Designing a nanobody against a mycobacterial DUF35 domain protein

The target was a DUF35 domain-containing protein from Mycobacteriales: MNPPFDPTVLRIEGETVVLRGSECIGCTALLFPARAVCARCGEQTRDCLLPTTGVVRTWCGMSIPLPGVASPANIARVELAPSLIVQGVLDGEADIGDRVVLVPTLIAAGQEAYTGYGFTRSDHE

The starting nanobody, numbered sequentially along the chain, was: DVQLVESGGGLVQPGGSLRLSCAASESISSIGSMAWYRQGPGEQRELVAVIFGGGILEYADSVKGRFTISRDNAKNMVYLLMSNLRPEDTAVYYCNRDLDEPWGQGTQVTVSS

Predicted complex (target, then binder):
């Protein structure tokens, strides 16, 4: 698997990926991207893993290529935890309310390739 | 820093059960996610299960339905209940609150007929 596009943002775990973020030591809120101080309660945070499944809250389809993104592409905003929304490429189809799981993606940057993240619909659960 | 000590490993036959324990030196109610990892012979360490502070549980596909992670904040303990064990589950099991934290010595689980 290609190296992560940013090892401070995601880590490869076997054949999947996990996002790195922060968890507040005071209120336990999960934050992405990682932050040193919790904006909600002002306490310090610790680096942590974020959940890898979530619920689609919105999405849109894109027919026109964006730099670095294969066309056509769907982009989803996924709630991984209460008030934790993460945007990523949607692999395949999903509707608002569907459960999705984090998956590795290919990011092409010139002649280099990196592993990014996206989402795909979970098998029925 | 919080010290984490794994225990509860052993030799078990296929189909058997074990409960692993992770004892923390300080209160874990204010600590972020807690996770179990394992490293099999000649393999890279892999994530097995995670419990987040908000109670969200996640499992590797290879252990879903067979393993259960839980925590007892009053006892500063995190557990991994392993059932229906297979030879492929043979590994040293580690608990950790962050991928970059120093690793403990782990606890050996061996599943052999």
């Amino acid at each position: 698997m290609n190296p992560p596009f940013d090892p401070t943002v995601l880590r490869i775990e076997g054949e999947t990926v996990v996002l790195r973020g922060s968890e507040c030591i005071g209120c336990t809120a999960l934050l992405f991207p990682a932050r040193a101080v919790c904006a909600r309660c002002g306490e310090q945070t610790r680096d942590c893993l974020l959940p890898t499944t979530g619920v689609v809250r919105t999405w849109c389809g894109m027919s026109i290529p964006l730099p670095g993104v294969a066309s056509p592409a769907n982009i989803a905003r996924v709630e991984l935890a209460p008030s934790l929304i993460v945007q990523g490429v949607l692999d395949g189809e999903a509707d608002i309310g569907d459960r999705v799981v984090l998956v590795p993606t290919l990011i092409a940057a010139g002649q280099e390739a990196y592993t990014g993240y996206g989402f795909t619909r979970s098998d029925h659960e | 820093d919080v010290q984490l000590v794994e225990s509860g490993g052993g030799l078990v036959q296929p189909g058997g059960s074990l409960r692993l324990s992770c004892a923390a030196s300080e209160s874990i109610s204010s600590i972020g996610s807690m996770a179990w990892y394992r490293q099999g012979p000649g393999e890279q360490r892999e994530l097995v299960a995670v419990i987040f502070g908000g109670g969200i549980l996640e499992y590797a596909d290879s252990v879903k339905g067979r393993f259960t992670i839980s925590r007892d904040n009053a006892k500063n303990m995190v557990y991994l209940l392993m059932s229906n064990l297979r030879p492929e589950d043979t590994a040293v099991y580690y608990c950790n609150r962050d991928l970059d934290e120093p690793w403990g010595q782990g606890t050996q689980v061996t599943v052999s007929s």

All structures and binding changes described here were computed by a model, and none was measured.

The first mutant, L57I/L99H, outperformed the starting design in silico and became the template. Binder position 57 made no lasting target contact as either residue. In CDR3, Leu99 had packed against the target's Arg11 and Leu49, whereas His99 only grazed Arg11. The gains lay elsewhere: the binder's Phe52 reached target Leu30, Glu58 added a hydrogen bond to target Thr53, and the Ile31 backbone bonded to target Arg46. A small resettling of the loops may explain this better than the histidine's own contacts.

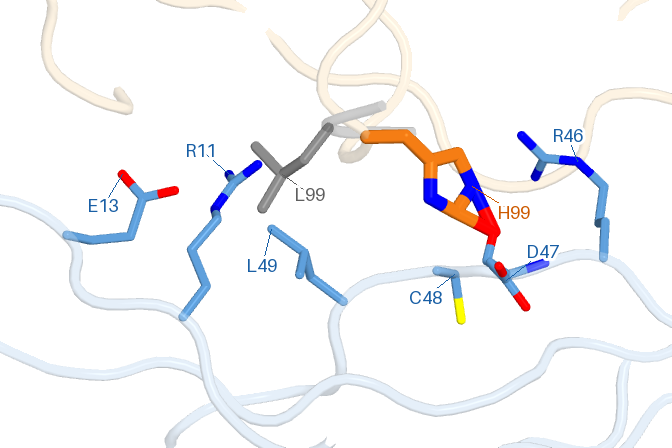
L99H near target Arg11, Asp47 and Leu49, with the old side chain in gray, the new one in orange and target residues in blue. Throughout, dashed lines are the polar contacts of just the one model drawn; a bond that most other predictions lack is treated as absent in the text.

D98P/H99F was predicted to be advantageous, and it took over as the template. Pro98 kept the aspartate's packing on target Cys48 and Leu49, though it gave up a hydrogen bond to the Leu49 backbone. Phe99 spread across the target's Arg11, Arg20, Asp47, Cys48 and Leu49. A phenyl ring suits such a site, since it can lie against both leucine and the aliphatic stems of arginines, while proline may have stiffened the loop. The binder also gained a Ser33 hydrogen bond to target Glu23 and Val50 packing on Leu49. The two mutations' shares could not be separated.

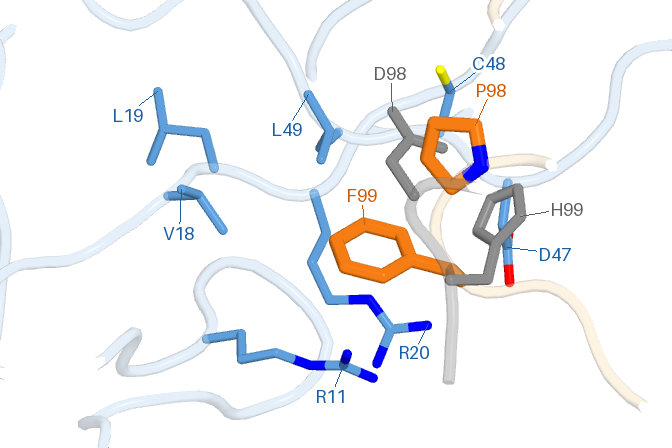
D98P and H99F beside target Arg11, Arg20, Asp47, Cys48 and Leu49.

I31F/S33W was far less likely to bind than the template, by the model. In CDR1, Ile31 had only brushed the target's Glu23, Ile25 and Thr28, but Ser33 had hydrogen-bonded to Glu23 through both backbone and side chain. The mutant could not be placed reliably, so its contacts were unknown. Tryptophan may have been too bulky for the serine's spot.

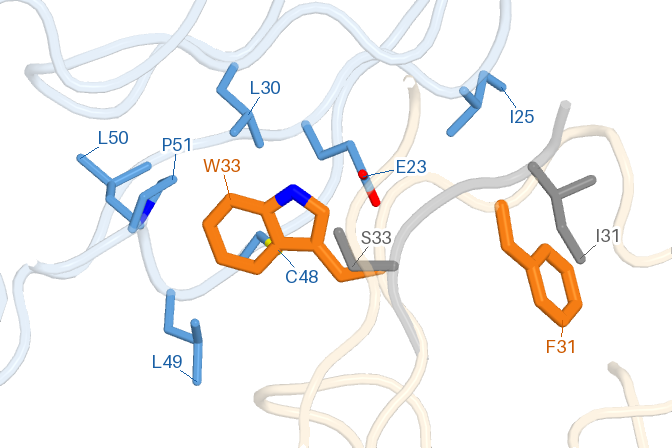
I31F and S33W laid onto the template's pose, near target Glu23, Ile25 and Leu30.

Predicted affinity was lower for G53E/F99M. The backbone of binder Gly53 had bonded to target Glu23, whereas Glu53 rested against Thr28 and Leu30, bringing a negative charge near an acidic and partly greasy patch. Met99 held on to target Arg20, Cys48 and Leu49 but let go of Arg11 and Asp47, as though a flexible chain covered less than the flat ring. Binder Val50 also lost Leu49.

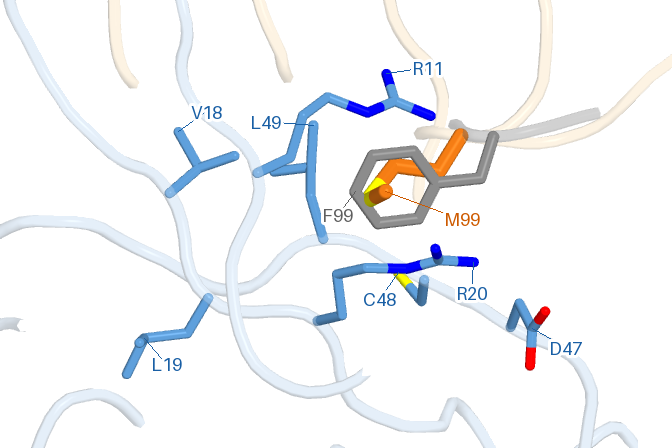
F99M among target Arg11, Arg20, Asp47, Cys48 and Leu49.

S33K/F99V underperformed the template badly in silico. Lysine might seem a natural partner for target Glu23, yet Lys33 kept only the backbone bond to it, packing instead on Cys48 and bonding to the Leu49 backbone. The short Val99 reached just Asp47 and Leu49 on the target. The nanobody shifted, its Val50 and Phe52 coming off Leu49 and its Ile56 off Pro51, so the disruption extended into CDR2.

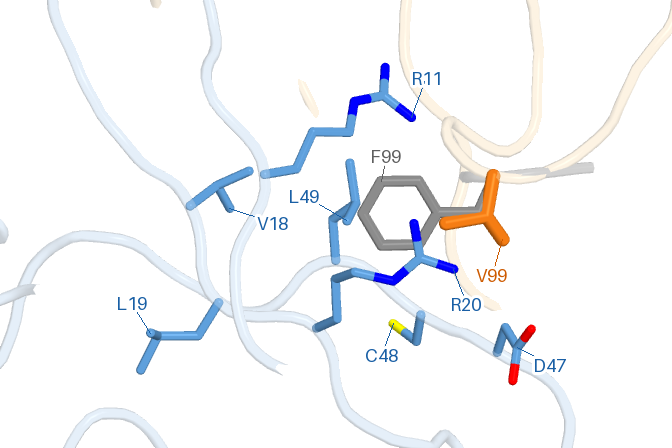
F99V with target Arg11, Arg20, Asp47 and Leu49.

The model found G32Q/F52Y less likely to bind. Binder Gln32, like the glycine before it, made only glancing contact. Tyr52 preserved the phenylalanine's packing on target Leu30, Leu49, Leu50 and Pro51, and added Cys48 and a hydrogen bond to the Leu50 backbone. Binder Ile31 also settled against target Gly26, Cys27 and Thr28. The Gly53 backbone bond to target Glu23 disappeared, however. That loss may have mattered, but the contacts, richer overall, did not readily explain the result.

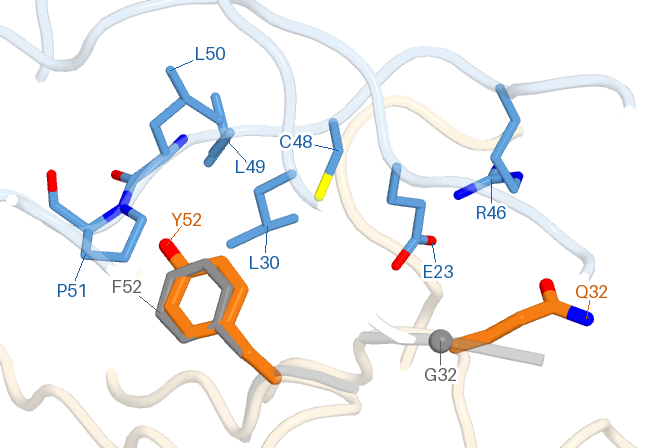
G32Q and F52Y near target Glu23, Leu30, Leu49, Leu50 and Pro51.

S30H/E58Y was predicted to be severely damaging, and no dependable binding position emerged. Binder Ser30 had merely skimmed target Ile25 and Thr28. Glu58, in contrast, had packed on target Pro51 and Thr52 and hydrogen-bonded to the backbones and side chains of Thr52 and Thr53. A carboxylate can accept several such bonds at once, which tyrosine cannot match, making E58Y the likelier cause.

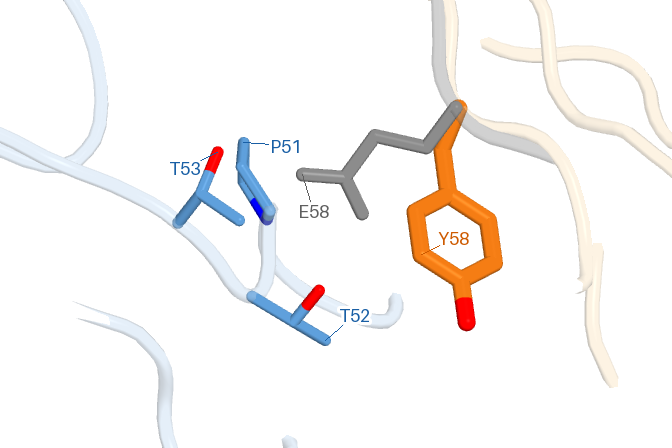
E58Y laid onto the template's pose, beside target Pro51, Thr52 and Thr53.

For G53I/I56F, predicted affinity was much lower. Ile53 pressed against target Glu23 and Thr28, replacing the glycine's backbone hydrogen bond with nonpolar contact. Binder Ile56 had touched both Pro51 and Ala81 of the target, while the larger Phe56 kept only Pro51. Val50 again left target Leu49, and a new bond from the binder's Ser30 backbone to target Arg46 evidently did not compensate. Added bulk seemed to fit this part of CDR2 poorly.

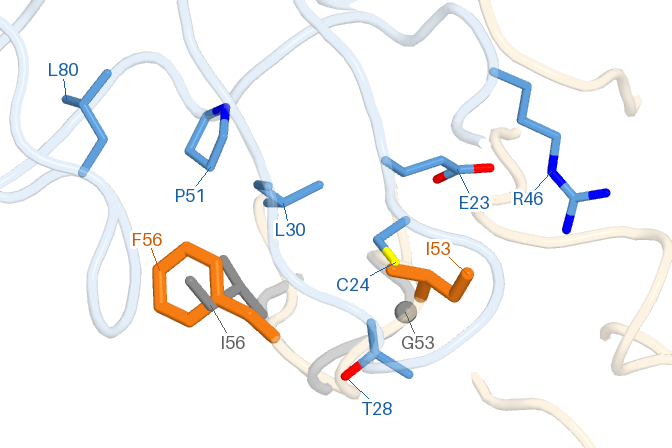
G53I and I56F with target Glu23, Thr28, Leu30 and Pro51.

S30G/S33F fell far below the template in silico, with no trustworthy docked structure. Glycine removed a binder side chain that had hardly touched the target, although it may have loosened CDR1. Phenylalanine removed the Ser33 hydroxyl that bonded to target Glu23. As with tryptophan, a large ring in that polar spot was the more plausible problem.

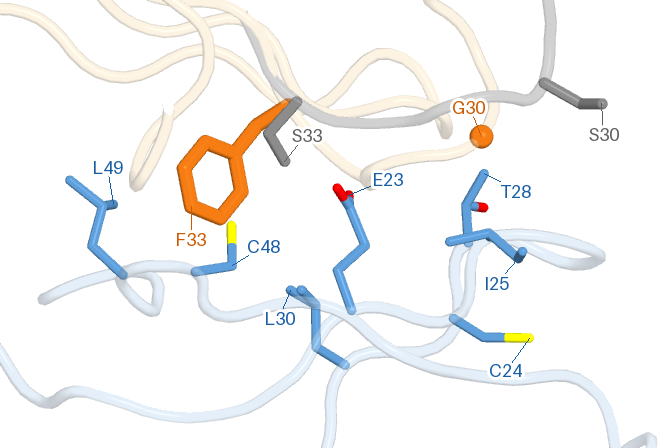
S30G and S33F laid onto the template's pose, near target Glu23, Ile25 and Thr28.

S30P/I56V was less likely to bind, by the model, despite looking reasonable locally. Pro30 packed on target Gly26 and Thr28, more contact than serine had made, and Val56 retained target Pro51 and Ala81. The only contact lost was between binder Val50 and target Leu49. Valine may have filled its site less snugly, or proline may have constrained CDR1, but the contacts did not settle the matter.

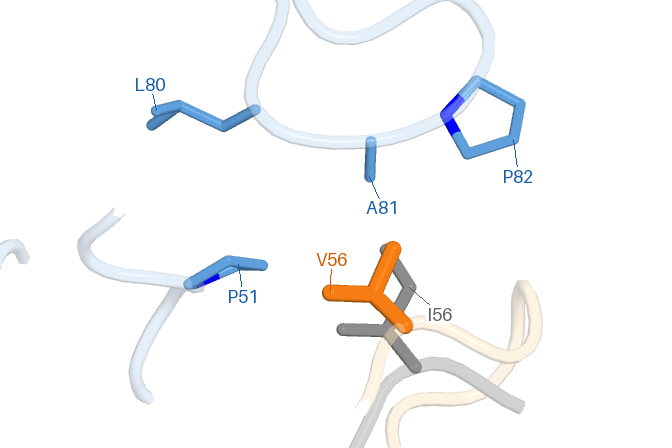
I56V against target Pro51, Leu80, Ala81 and Pro82.

R97K/P98L was predicted to be highly damaging. Binder Arg97 had packed against target Arg46 despite their like charges, as arginines can by stacking their flat ends. Lys97 kept the repulsion without the packing. Leu98 touched target Leu49 but not Cys48, which binder Phe99 also lost, and Val50 and Phe52 both came away from Leu49. The proline may have been holding CDR3 in a shape that supported its neighbors.

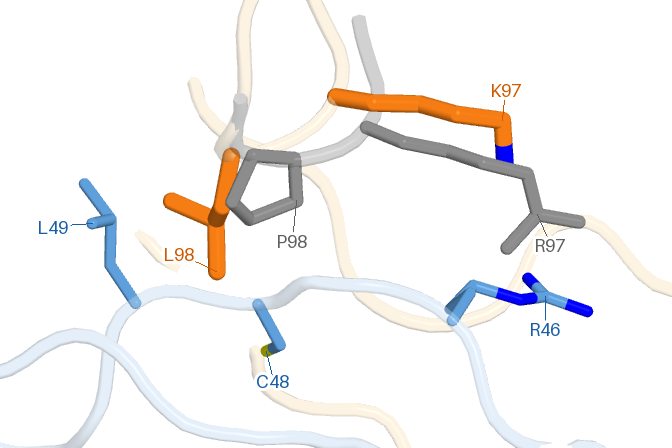
R97K and P98L beside target Arg46, Cys48 and Leu49.

S33T/F52W had a far lower predicted affinity, and the model could not seat it with confidence. Both mutations were chemically conservative, but each enlarged a well-engaged binder residue. Threonine added a methyl group beside the hydroxyl that bonded to target Glu23, and tryptophan widened the ring lying on target Leu30 and the stretch from Leu49 to Pro51. Either site may have lacked the room.

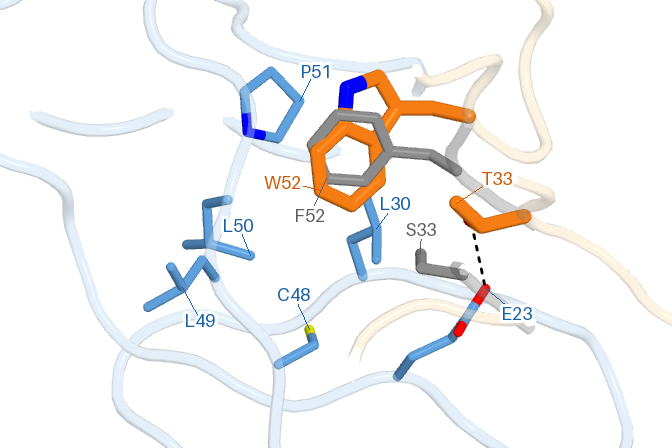
S33T and F52W with target Glu23, Leu30, Leu49 and Pro51.

G53P/F99K also underperformed heavily in silico and gave no reliable complex. Proline restricts the backbone and lacks the amide hydrogen that Gly53 presumably offered to target Glu23. Lysine replaced the broad Phe99 ring with a positive charge close to the target's Arg11 and Arg20, which the nearby Asp47 may not have offset.

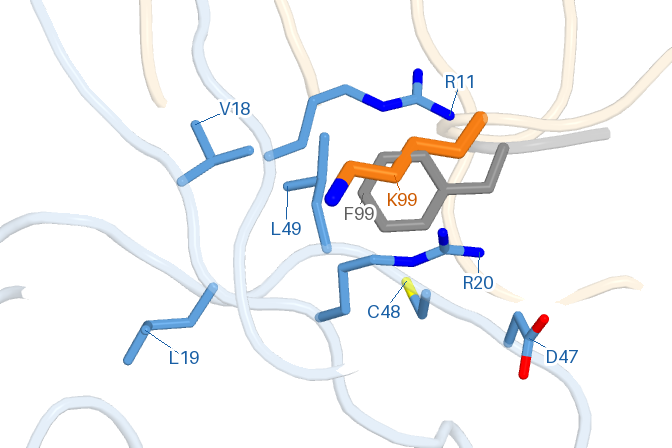
F99K laid onto the template's pose, among target Arg11, Arg20, Asp47 and Leu49.

With S30N/R97I, predicted affinity was lower than the template's. Binder Asn30 stayed peripheral, just brushing target Ile25. Ile97 removed the like-charge pairing with target Arg46, but it made no lasting contact of its own, and binder Pro98 slipped off target Cys48. The arginine's packing may have been worth more than its charge cost.

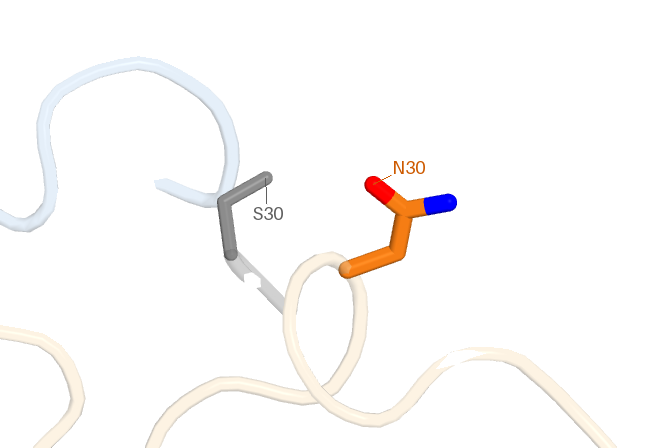
S30N with the template laid onto the mutant's pose, where no target residue was close enough to draw.

S30T/R97I likewise underperformed in silico. Binder Thr30 only grazed target Arg46, Ile97 again found no partner, and Pro98 again lost target Cys48. Seeing the same losses with a different residue at position 30 pointed toward R97I, although that mutation was not tested alone.

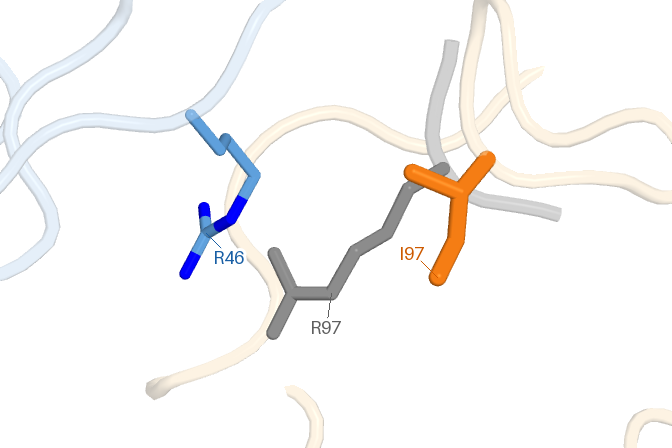
R97I near target Arg46.

I31A/P98N was much less likely to bind, by the model. Binder Ala31 actually gained contact, packing on target Glu23 and bonding through its backbone to Arg46. Asn98, however, only skimmed the target's Cys48, Leu49 and their neighbors, where proline had packed. The nanobody moved, separating its Val50 from target Leu49, Phe52 from Leu30 and Arg97 from Arg46. This again suggested a shaping role for Pro98.

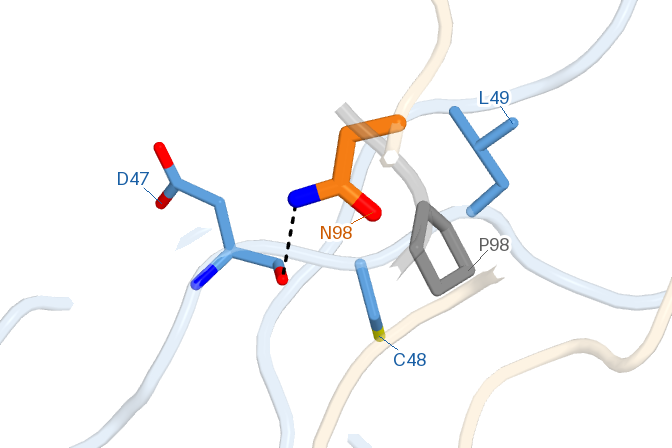
P98N beside target Asp47, Cys48 and Leu49.

The best design was therefore the template made by the second mutant, carrying L57I/D98P/L99F relative to the start. It far outperformed the starting nanobody in silico, with moderate confidence in its predicted interface. Its sequence was: DVQLVESGGGLVQPGGSLRLSCAASESISSIGSMAWYRQGPGEQRELVAVIFGGGIIEYADSVKGRFTISRDNAKNMVYLLMSNLRPEDTAVYYCNRPFDEPWGQGTQVTVSS

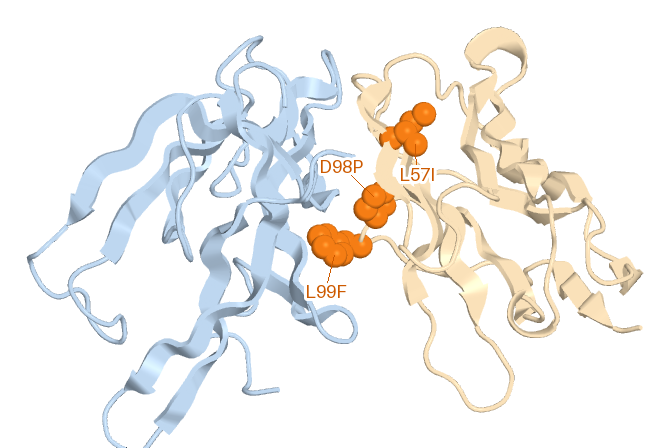
The final complex, with the target in pale blue, the binder in pale orange and side chains that differ from the start as orange spheres.

The predictions favored a binder that gathered nonpolar side chains around the target's Leu49, namely Val50, Phe52, Pro98 and Phe99. Position 99 did best with a broad, uncharged ring that also reached target Arg11 and Arg20, and position 98 with a compact, rigid proline. Phe52 and a medium-sized aliphatic Ile56 covered the target loop at Pro51. Polar contacts flanked this core: the small Ser33 and Gly53 bonded to target Glu23, and the Glu58 carboxylate to target Thr52 and Thr53. Arg97 was preferred against target Arg46 despite its charge.

The predictions argued against enlarging binder positions 33, 52, 53 or 56, replacing Glu58 with an aromatic residue, giving up Pro98 or Arg97, or putting a small, flexible or positively charged side chain at 99. Extra contacts from positions 30 and 31 never rescued a mutant, and loss of the Val50 contact with target Leu49 repeatedly accompanied lower predicted affinity. Since every mutant carried a pair of mutations, these preferences for individual positions remained inferences.